# Substitutions in a nanobody designed against a bacterial ribbon-helix-helix antitoxin

The starting design is a 122-residue nanobody (VHH) that sits on a largely helical surface of its target, a ribbon-helix-helix domain protein that is the antitoxin component of a bacterial toxin-antitoxin system. Every structure and change in binding described here is computed rather than measured.

Target sequence: MLSMSELAMNPNRKVKTKCYGEVRVWADREEAKAFFLEAMMNSDGSEHDRYSGIYIQLENGLDFCTDEDEED

Starting design: EVQVVESGGGLVQPGGSLRLSCAASGFTSDTQILEFGWYRQAPGNQHERVAIIFINGITRYPDSVKGRFTISRDNAKNTGYLQMNSLKSEDTAVYYCATLLYRNLRDTSRYWGQGTQVTVSS

Predicted starting complex, target first:
């Protein structure tokens, strides 16, 4: 039943997003993906860029997805 | 250095077709191209986005070109395309390709080409 990608998943892992300083914890990665997919498709400029970055982080399997640069 | 290069512009009669290409290069293999977008600007007008294709294959078009323009991408070649059919004089503009690149580490950067002229004239 489980694919190789499903074997890499941890069902107890929570997904967090930080966008414009707002942190949100998601119970379901697919719910987070749907939200940011809609946000990126309905936005322009810097907002679009930020939402798109979070969307692709979610697609890549990251548990902490953010619109911020990690270097300070 | 990231490069975005448009090609395929030219002079065409009304009702004709052109296919624009947008080749992106100069980045590492771990970079993802999140989208290709085509924009146009005619003298005296603001920029208009005429097509966008996201990494998941979804496309968007404004009403002014819907049904006439088709955007596509070839991820193996890092290239986007704009097929423009049933061209009208009001489609005359400089067409710019924009790419949105995602680098690992939550870094998203937009790169623009220099533009290619499309002229629709009898």
């Amino acid at each position: 039943m489980l694919s190789m990608s499903e074997l890499a998943m941890n069902p107890n892992r929570k997904v967090k997003t930080k966008c414009y300083g707002e942190v949100r914890v998601w119970a379901d990665r697919e719910e987070a993906k749907a939200f940011f997919l809609e946000a990126m498709m309905n936005s322009d400029g810097s907002e679009h860029d930020r939402y798109s970055g979070i969307y692709i982080q979610l697609e890549n399997g990251l548990d902490f997805c953010t619109d911020e640069d990690e270097e300070d | 250095e990231v490069q975005v290069v448009e090609s395929g512009g030219g002079l065409v009669q009304p009702g004709g077709s052109l296919r624009l290409s947008c080749a992106a290069s100069g980045f590492t293999s771990d970079t993802q191209i999140l989208e290709f977008g085509w924009y146009r600007q005619a003298p005296g007008n603001q920029h208009e986005r005429v097509a966008i294709i996201f990494i998941n294959g979804i496309t968007r078009y404004p009403d002014s070109v819907k049904g006439r323009f088709t955007i596509s991408r070839d991820n193996a070649k890092n290239t986007g395309y704009l097929q423009m059919n049933s061209l009208k004089s009001e489609d005359t503009a400089v067409y710019y390709c924009a790419t949105l690149l995602y680098r690992n580490l939550r870094d998203t950067s937009r790169y623009w080409g220099q533009g290619t002229q499309v002229t629709v004239s009898s």

Numbering runs sequentially along each chain, without an antibody scheme, and residues belong to the binder unless marked as the target's. In CDR1, Q32 lies against target I56 and hydrogen-bonds to target N60, L34 covers target S52 and I56, and E35 hydrogen-bonds to target H48. In CDR2, F54 meets target M40, M41 and H48, I55 touches target I56, and I58 and R60 rest on target M41. In CDR3, Y102 contacts target I56 and Q57, R106 reaches target F64 and T66, and L100 lies against target D49, which forms a salt bridge with R110.

Each mutant is made from, and compared with, the parent sequence, meaning the best design up to that point.

1. Predicted binding is examined for R110→T, and the result is a loss relative to the parent sequence. Threonine is short and neutral, so it cannot reproduce the salt bridge to target D49. That is a likely cause, although the mutant cannot be placed reliably on the target. R110 stays.

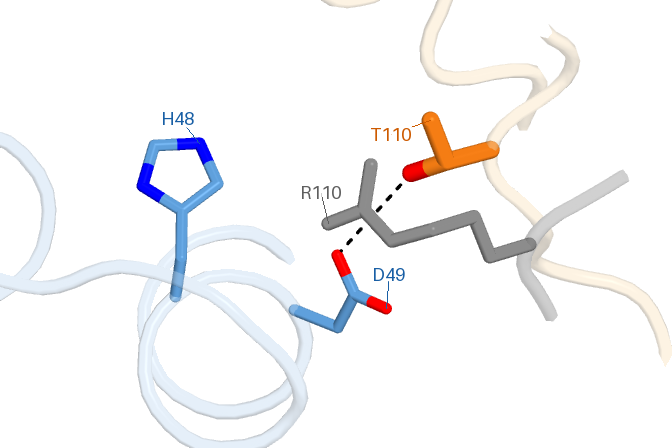
R110→T beside target H48 and D49, with the old side chain in gray, the new one in orange and target residues in blue. Throughout, dashed lines are the polar contacts of just the one model drawn; the description keeps to bonds found in a majority of the models.

2. What E35→A does, in the prediction, is leave binding about as it was. The glutamate lies against target H48 and hydrogen-bonds to it, whereas the alanine touches target M41 in a different binding pose. The rearrangement may compensate for the missing bond, so E35 need not be dispensable in the original pose. The substitution is not kept.

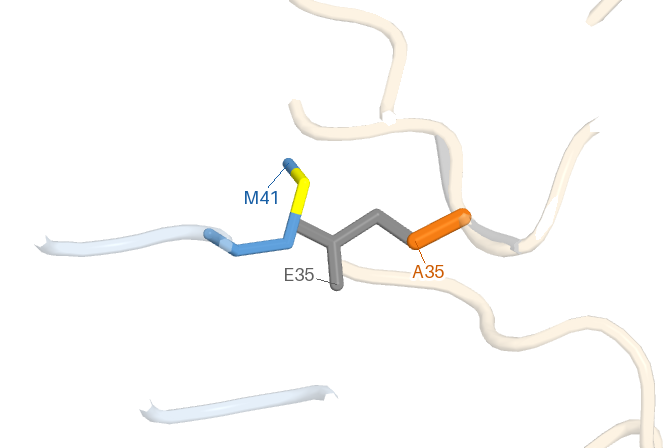
E35→A near target M41, with the old binder laid onto the new pose.

3. Given R60→F/Y102→L, predicted binding rises. F60 gives up the arginine's hydrogen bonds to target N42 and the backbone of target M41, and only grazes that methionine. L102 keeps the tyrosine's nonpolar contact with target I56 but no longer meets target Q57. Elsewhere, N56 gains a hydrogen bond to target Y55, and Q32 leaves target I56 and N60. Neither substitution can be credited alone, and both enter the parent sequence.

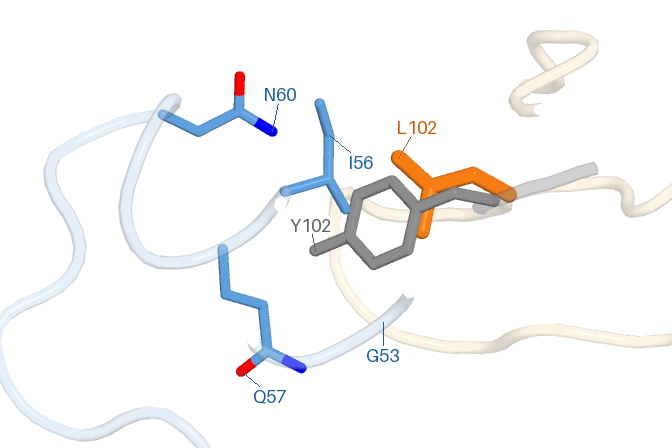
Y102→L with target G53, I56, Q57 and N60.

4. For R106→K, computed binding is steady. The arginine rests against target Q57 and T66 and hydrogen-bonds to the backbone of target F64. Lysine preserves the positive charge but only the contact with target Q57, which suggests that the other interactions add little. R106 is retained.

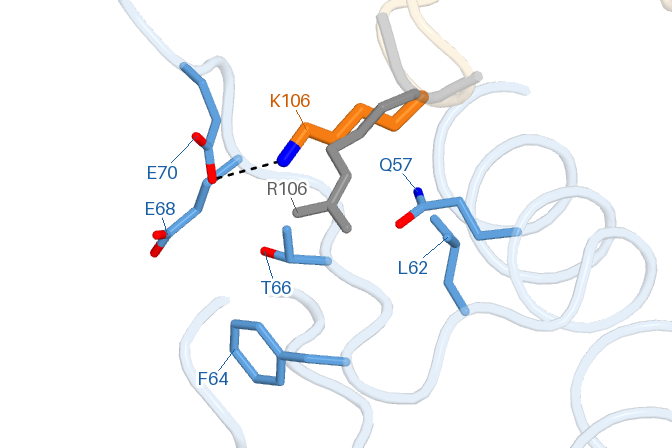
R106→K with target Q57, L62, F64, T66, E68 and E70.

5. I55→M is expected to weaken the complex. The isoleucine only brushes target I56, whereas methionine lies more fully against it, and N56 gains a hydrogen bond to target E59. These contacts do not explain the loss. One possibility is that a flexible, unbranched side chain supports the CDR2 loop less well than β-branched isoleucine. I55 stays.

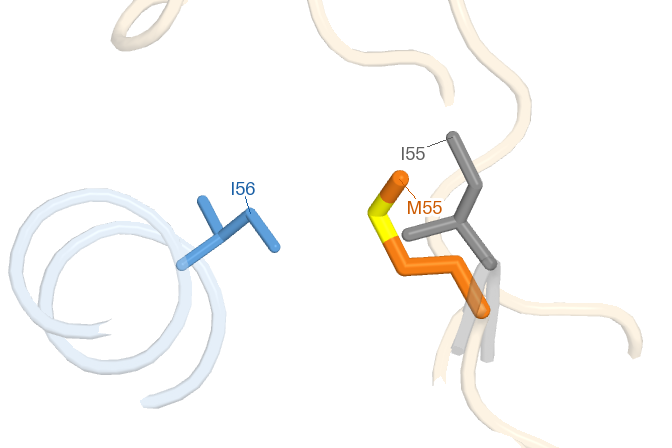
I55→M beside target I56.

6. For the D107→A mutant, the predicted result is a gain in binding over the parent sequence. The aspartate sits close to target D69, bringing two negative charges together. Alanine lies against the same residue without a charge, so relief of repulsion is the probable benefit. A107 is carried forward.

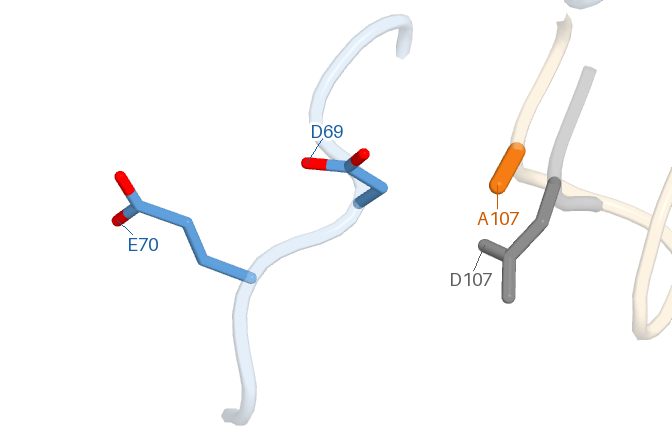
D107→A beside target D69 and E70.

7. The modelled effect of L34→F/I55→M is to reduce binding sharply. In the parent sequence, L34 covers target S52 and I56, and I55 also meets target I56. The mutant adopts no dependable pose. Because I55→M alone is less damaging in mutant 5, the phenyl ring may be too bulky to fit against this helix, but L34→F is not examined separately. Both substitutions are dropped.

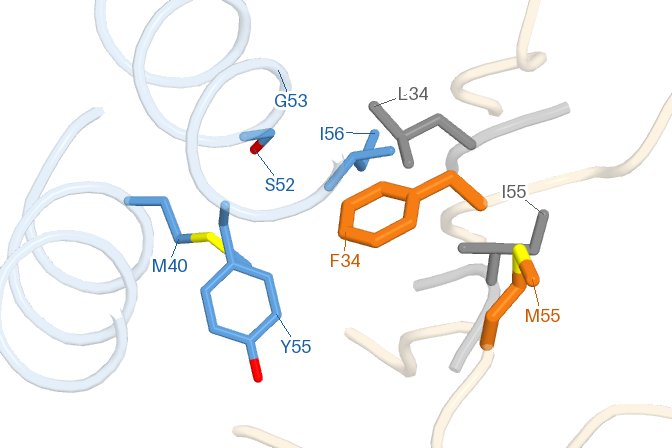
L34→F/I55→M with target M40, S52, G53, Y55 and I56.

8. With I55→L, predicted binding drops. Isoleucine touches target I56, while its isomer leucine finds no lasting contact with the target. Framework residue R49 also trades its salt bridge with target D44 for hydrogen bonds to target H48 and the backbone of target M41. Taken with the methionine result, this suggests that position 55 depends on isoleucine's shape as well as its hydrophobicity. I55 is kept.

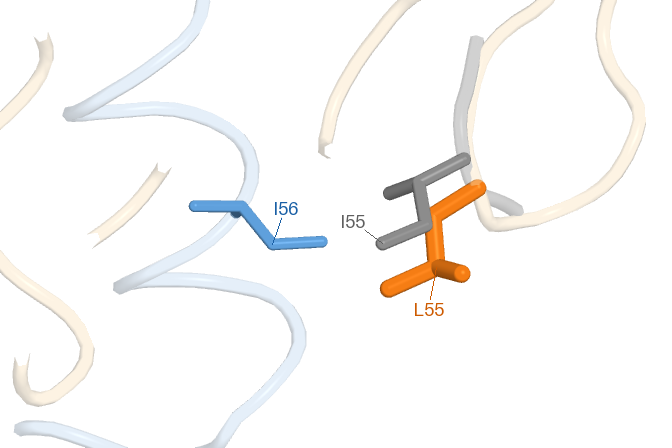
I55→L beside target I56.

9. For L102→Q/R110→S, computed binding is far lower. Glutamine puts a polar amide where leucine meets target I56, and serine removes the charge that pairs with target D49. The mutant's position on the target is too uncertain to assign new contacts. The loss agrees with mutant 1, but the share due to each substitution is unknown. The parent sequence is unchanged.

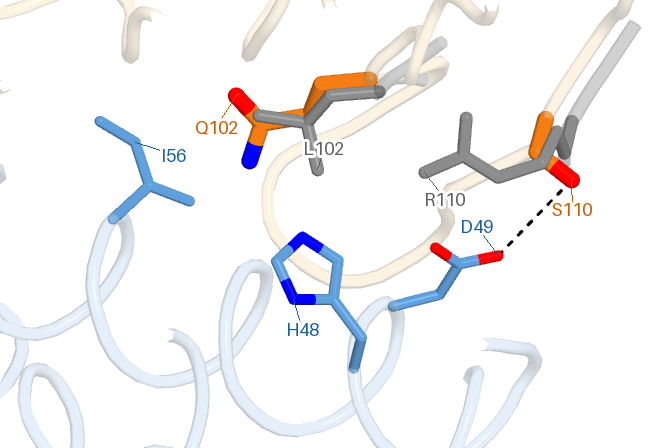
L102→Q/R110→S with target H48, D49 and I56.

10. I52→Y is expected to strengthen the complex. Isoleucine scarcely reaches target H48, whereas the longer tyrosine settles against it. An aromatic ring is a plausible partner for histidine, and here it may outweigh the contacts lost between L34 and target S52 and between F60 and target M41. Y52 joins the parent sequence.

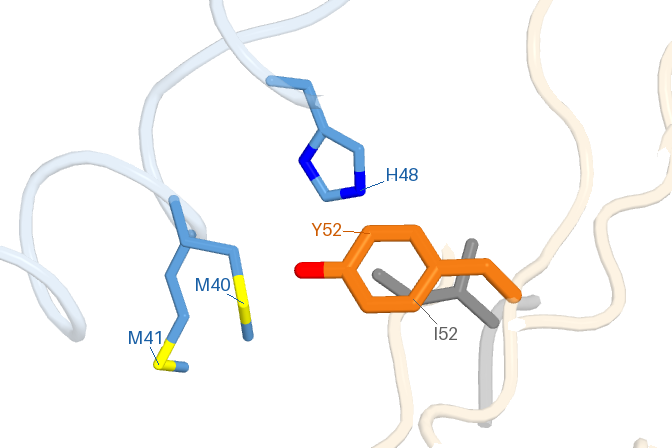
I52→Y with target M40, M41 and H48.

11. When binding is computed for Y52→W, the result is parity with the parent sequence. The larger ring stays on target H48 and extends to target M40 and M41. L34 regains target S52, while A107 loses target D69. These changes may offset one another, as the broader coverage brings no clear advantage. Y52 remains.

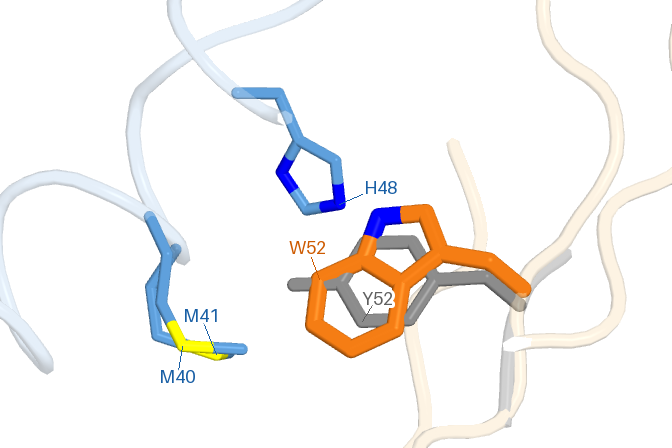
Y52→W with target M40, M41 and H48.

12. What E35→D does is reduce predicted binding. Glutamate lies against target H48 and hydrogen-bonds to it, despite the like charge of target D49 nearby. Aspartate, one methylene shorter, hardly reaches the histidine. Y52 picks up a hydrogen bond to target H48, but R49 loses its hold on target S43 and D44. Since alanine is tolerated in another pose, the cost may lie in keeping a charge without its bonding partner. E35 stays.

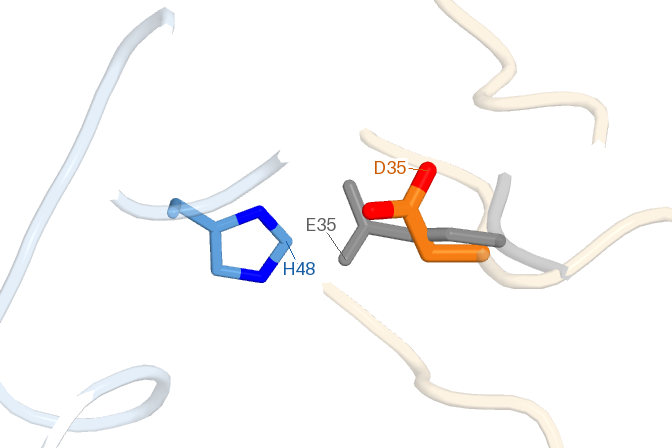
E35→D beside target H48.

13. Given F60→M/A107→P, modelled binding rises. F60 has no stable target contact by now, and M60 only skims target M41. Position 107 moves from target D69 to target G53, where the lack of a side chain leaves room for a proline ring. L105 gains a contact with target N60 and bonds through its own backbone to target Q57, and N56 hydrogen-bonds to target E59, although R49 loses its salt bridge with target D44. Proline may hold CDR3 in a favorable shape, but its effect is not isolated. Both substitutions are carried forward.

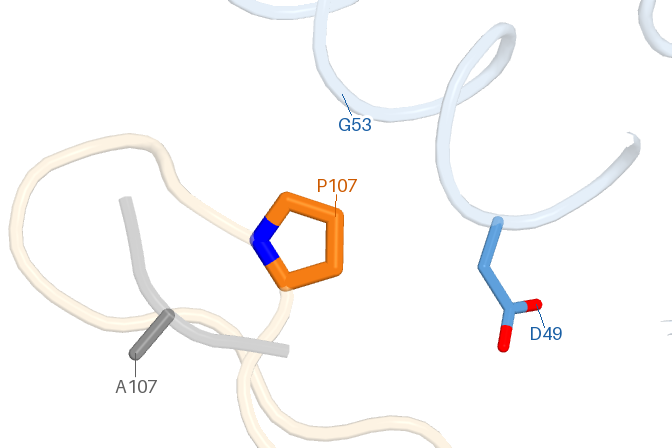
A107→P with target D49 and G53, with the old binder laid onto the new pose.

14. For F54→L, predicted binding is lower. The phenyl ring spans target M40, S52, Y55 and I56, while leucine reaches only target M40, and L102 also loses target I56. L34 gains target S52 and N104 hydrogen-bonds to target E70, but E35 comes near the like-charged target D49. Leucine is probably too small for this broad, mostly nonpolar patch. F54 is retained.

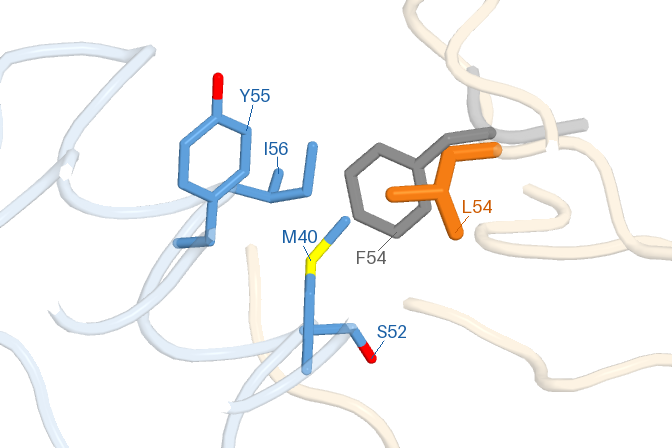
F54→L with target M40, S52, Y55 and I56.

15. The reversion Y52→I is expected to leave the strength of the complex about unchanged. Contact between position 52 and target H48 becomes marginal again, and F54 shifts onto that histidine, away from target Y55 and I56. This shift may compensate, and the advantage of tyrosine in mutant 10 appears to depend on the surrounding sequence. Y52 stays.

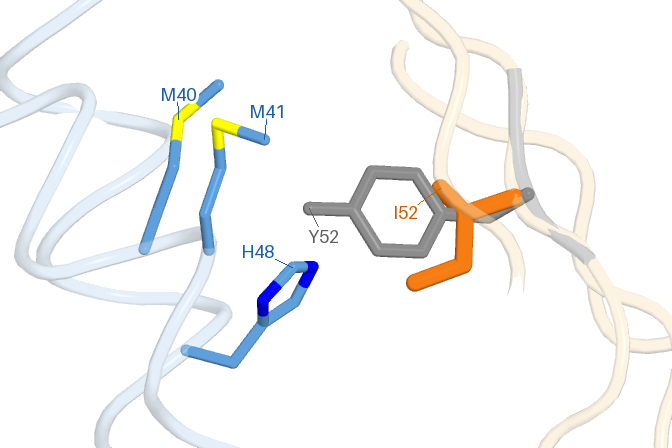
Y52→I with target M40, M41 and H48.

16. Predicted binding is examined for T28→P, and the result is on a par with the parent sequence. Neither residue makes a persistent target contact from this CDR1 position, and the loop seems to accept proline's restricted backbone without benefit or harm. T28 is kept.

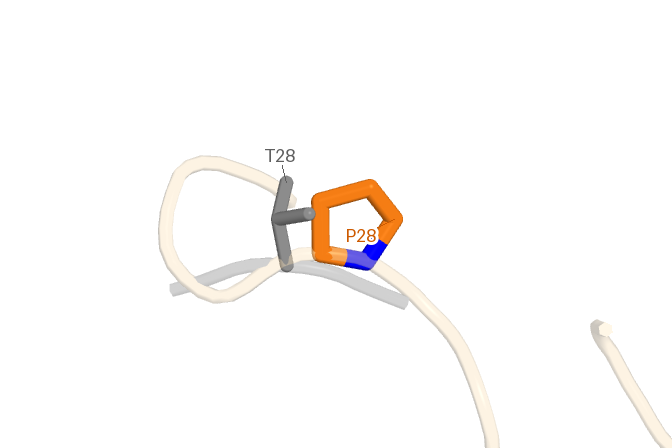
T28→P, with no target residue close enough to be drawn.

17. The computed effect of R110→L is to reduce binding greatly. Leucine makes only glancing contact with target D49 and offers nothing to its carboxylate. R49 regains a salt bridge with target D44, which evidently does not make up the difference. Along with mutants 1 and 9, this points to the pairing of R110 with target D49 as an anchor. R110 remains.

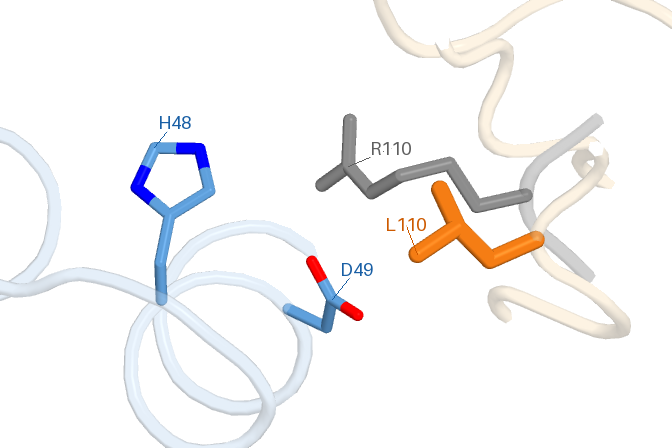
R110→L beside target H48 and D49.

18. With N104→I, predicted binding drops. Neither side chain has a steady target contact, so the effect is probably indirect, perhaps through the shape of CDR3. N56 loses its hydrogen bond to target E59, I58 leaves target Y55, and L102 leaves target I56. New interactions of R49 with target D44, P107 with target D69 and T108 with the backbone of target D49 apparently fail to compensate. N104 stays.

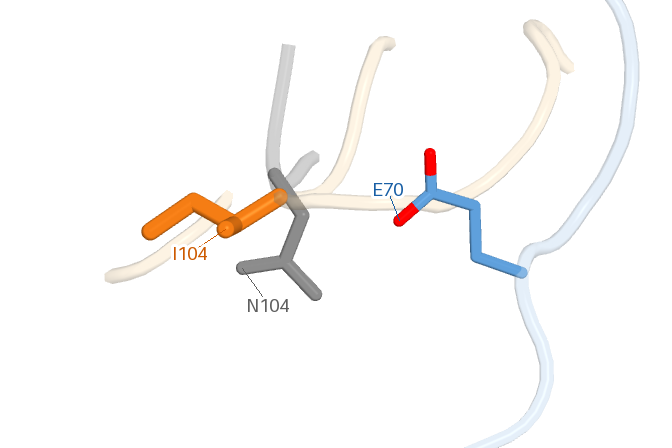
N104→I near target E70.

The best design overall is mutant 13, which differs from the start by I52→Y/R60→M/Y102→L/D107→P. It is predicted to bind far better than the starting design, and its interface is modelled with moderate confidence.

Final design: EVQVVESGGGLVQPGGSLRLSCAASGFTSDTQILEFGWYRQAPGNQHERVAYIFINGITMYPDSVKGRFTISRDNAKNTGYLQMNSLKSEDTAVYYCATLLLRNLRPTSRYWGQGTQVTVSS

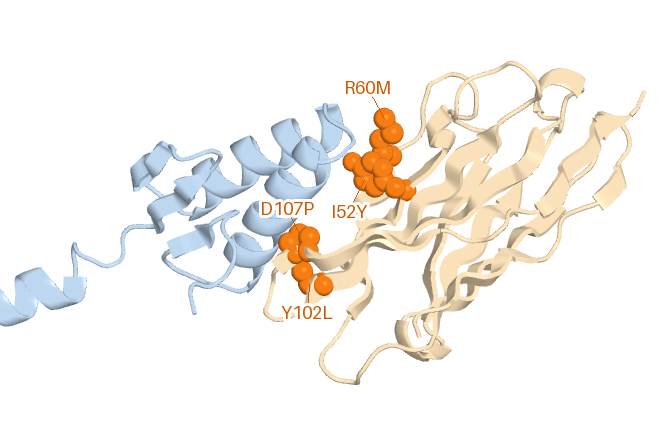
The whole final complex, with the target in pale blue, the binder in pale orange and the side chains that differ from the start as orange spheres.

The predictions favor a binder that covers the helical surface around target I56 with well-fitted nonpolar side chains: an aromatic ring at 54, isoleucine at 55 and, on the less direct evidence of paired substitutions, leucines at 34 and 102. Beside this patch, the clearest preference is for arginine at 110, opposite target D49. Target H48 is served by glutamate at 35 and by tyrosine or tryptophan at 52, although isoleucine does about as well as tyrosine in the final sequence. In CDR3, the predictions favor asparagine at 104 and a compact, uncharged alanine or proline at 107, while 106 accepts arginine or lysine. They disfavor removing the charge at 110, placing an acid near target D69, shortening the acid at 35, shrinking the side chain at 54, exchanging I55 for leucine or methionine and, probably, adding bulk at 34.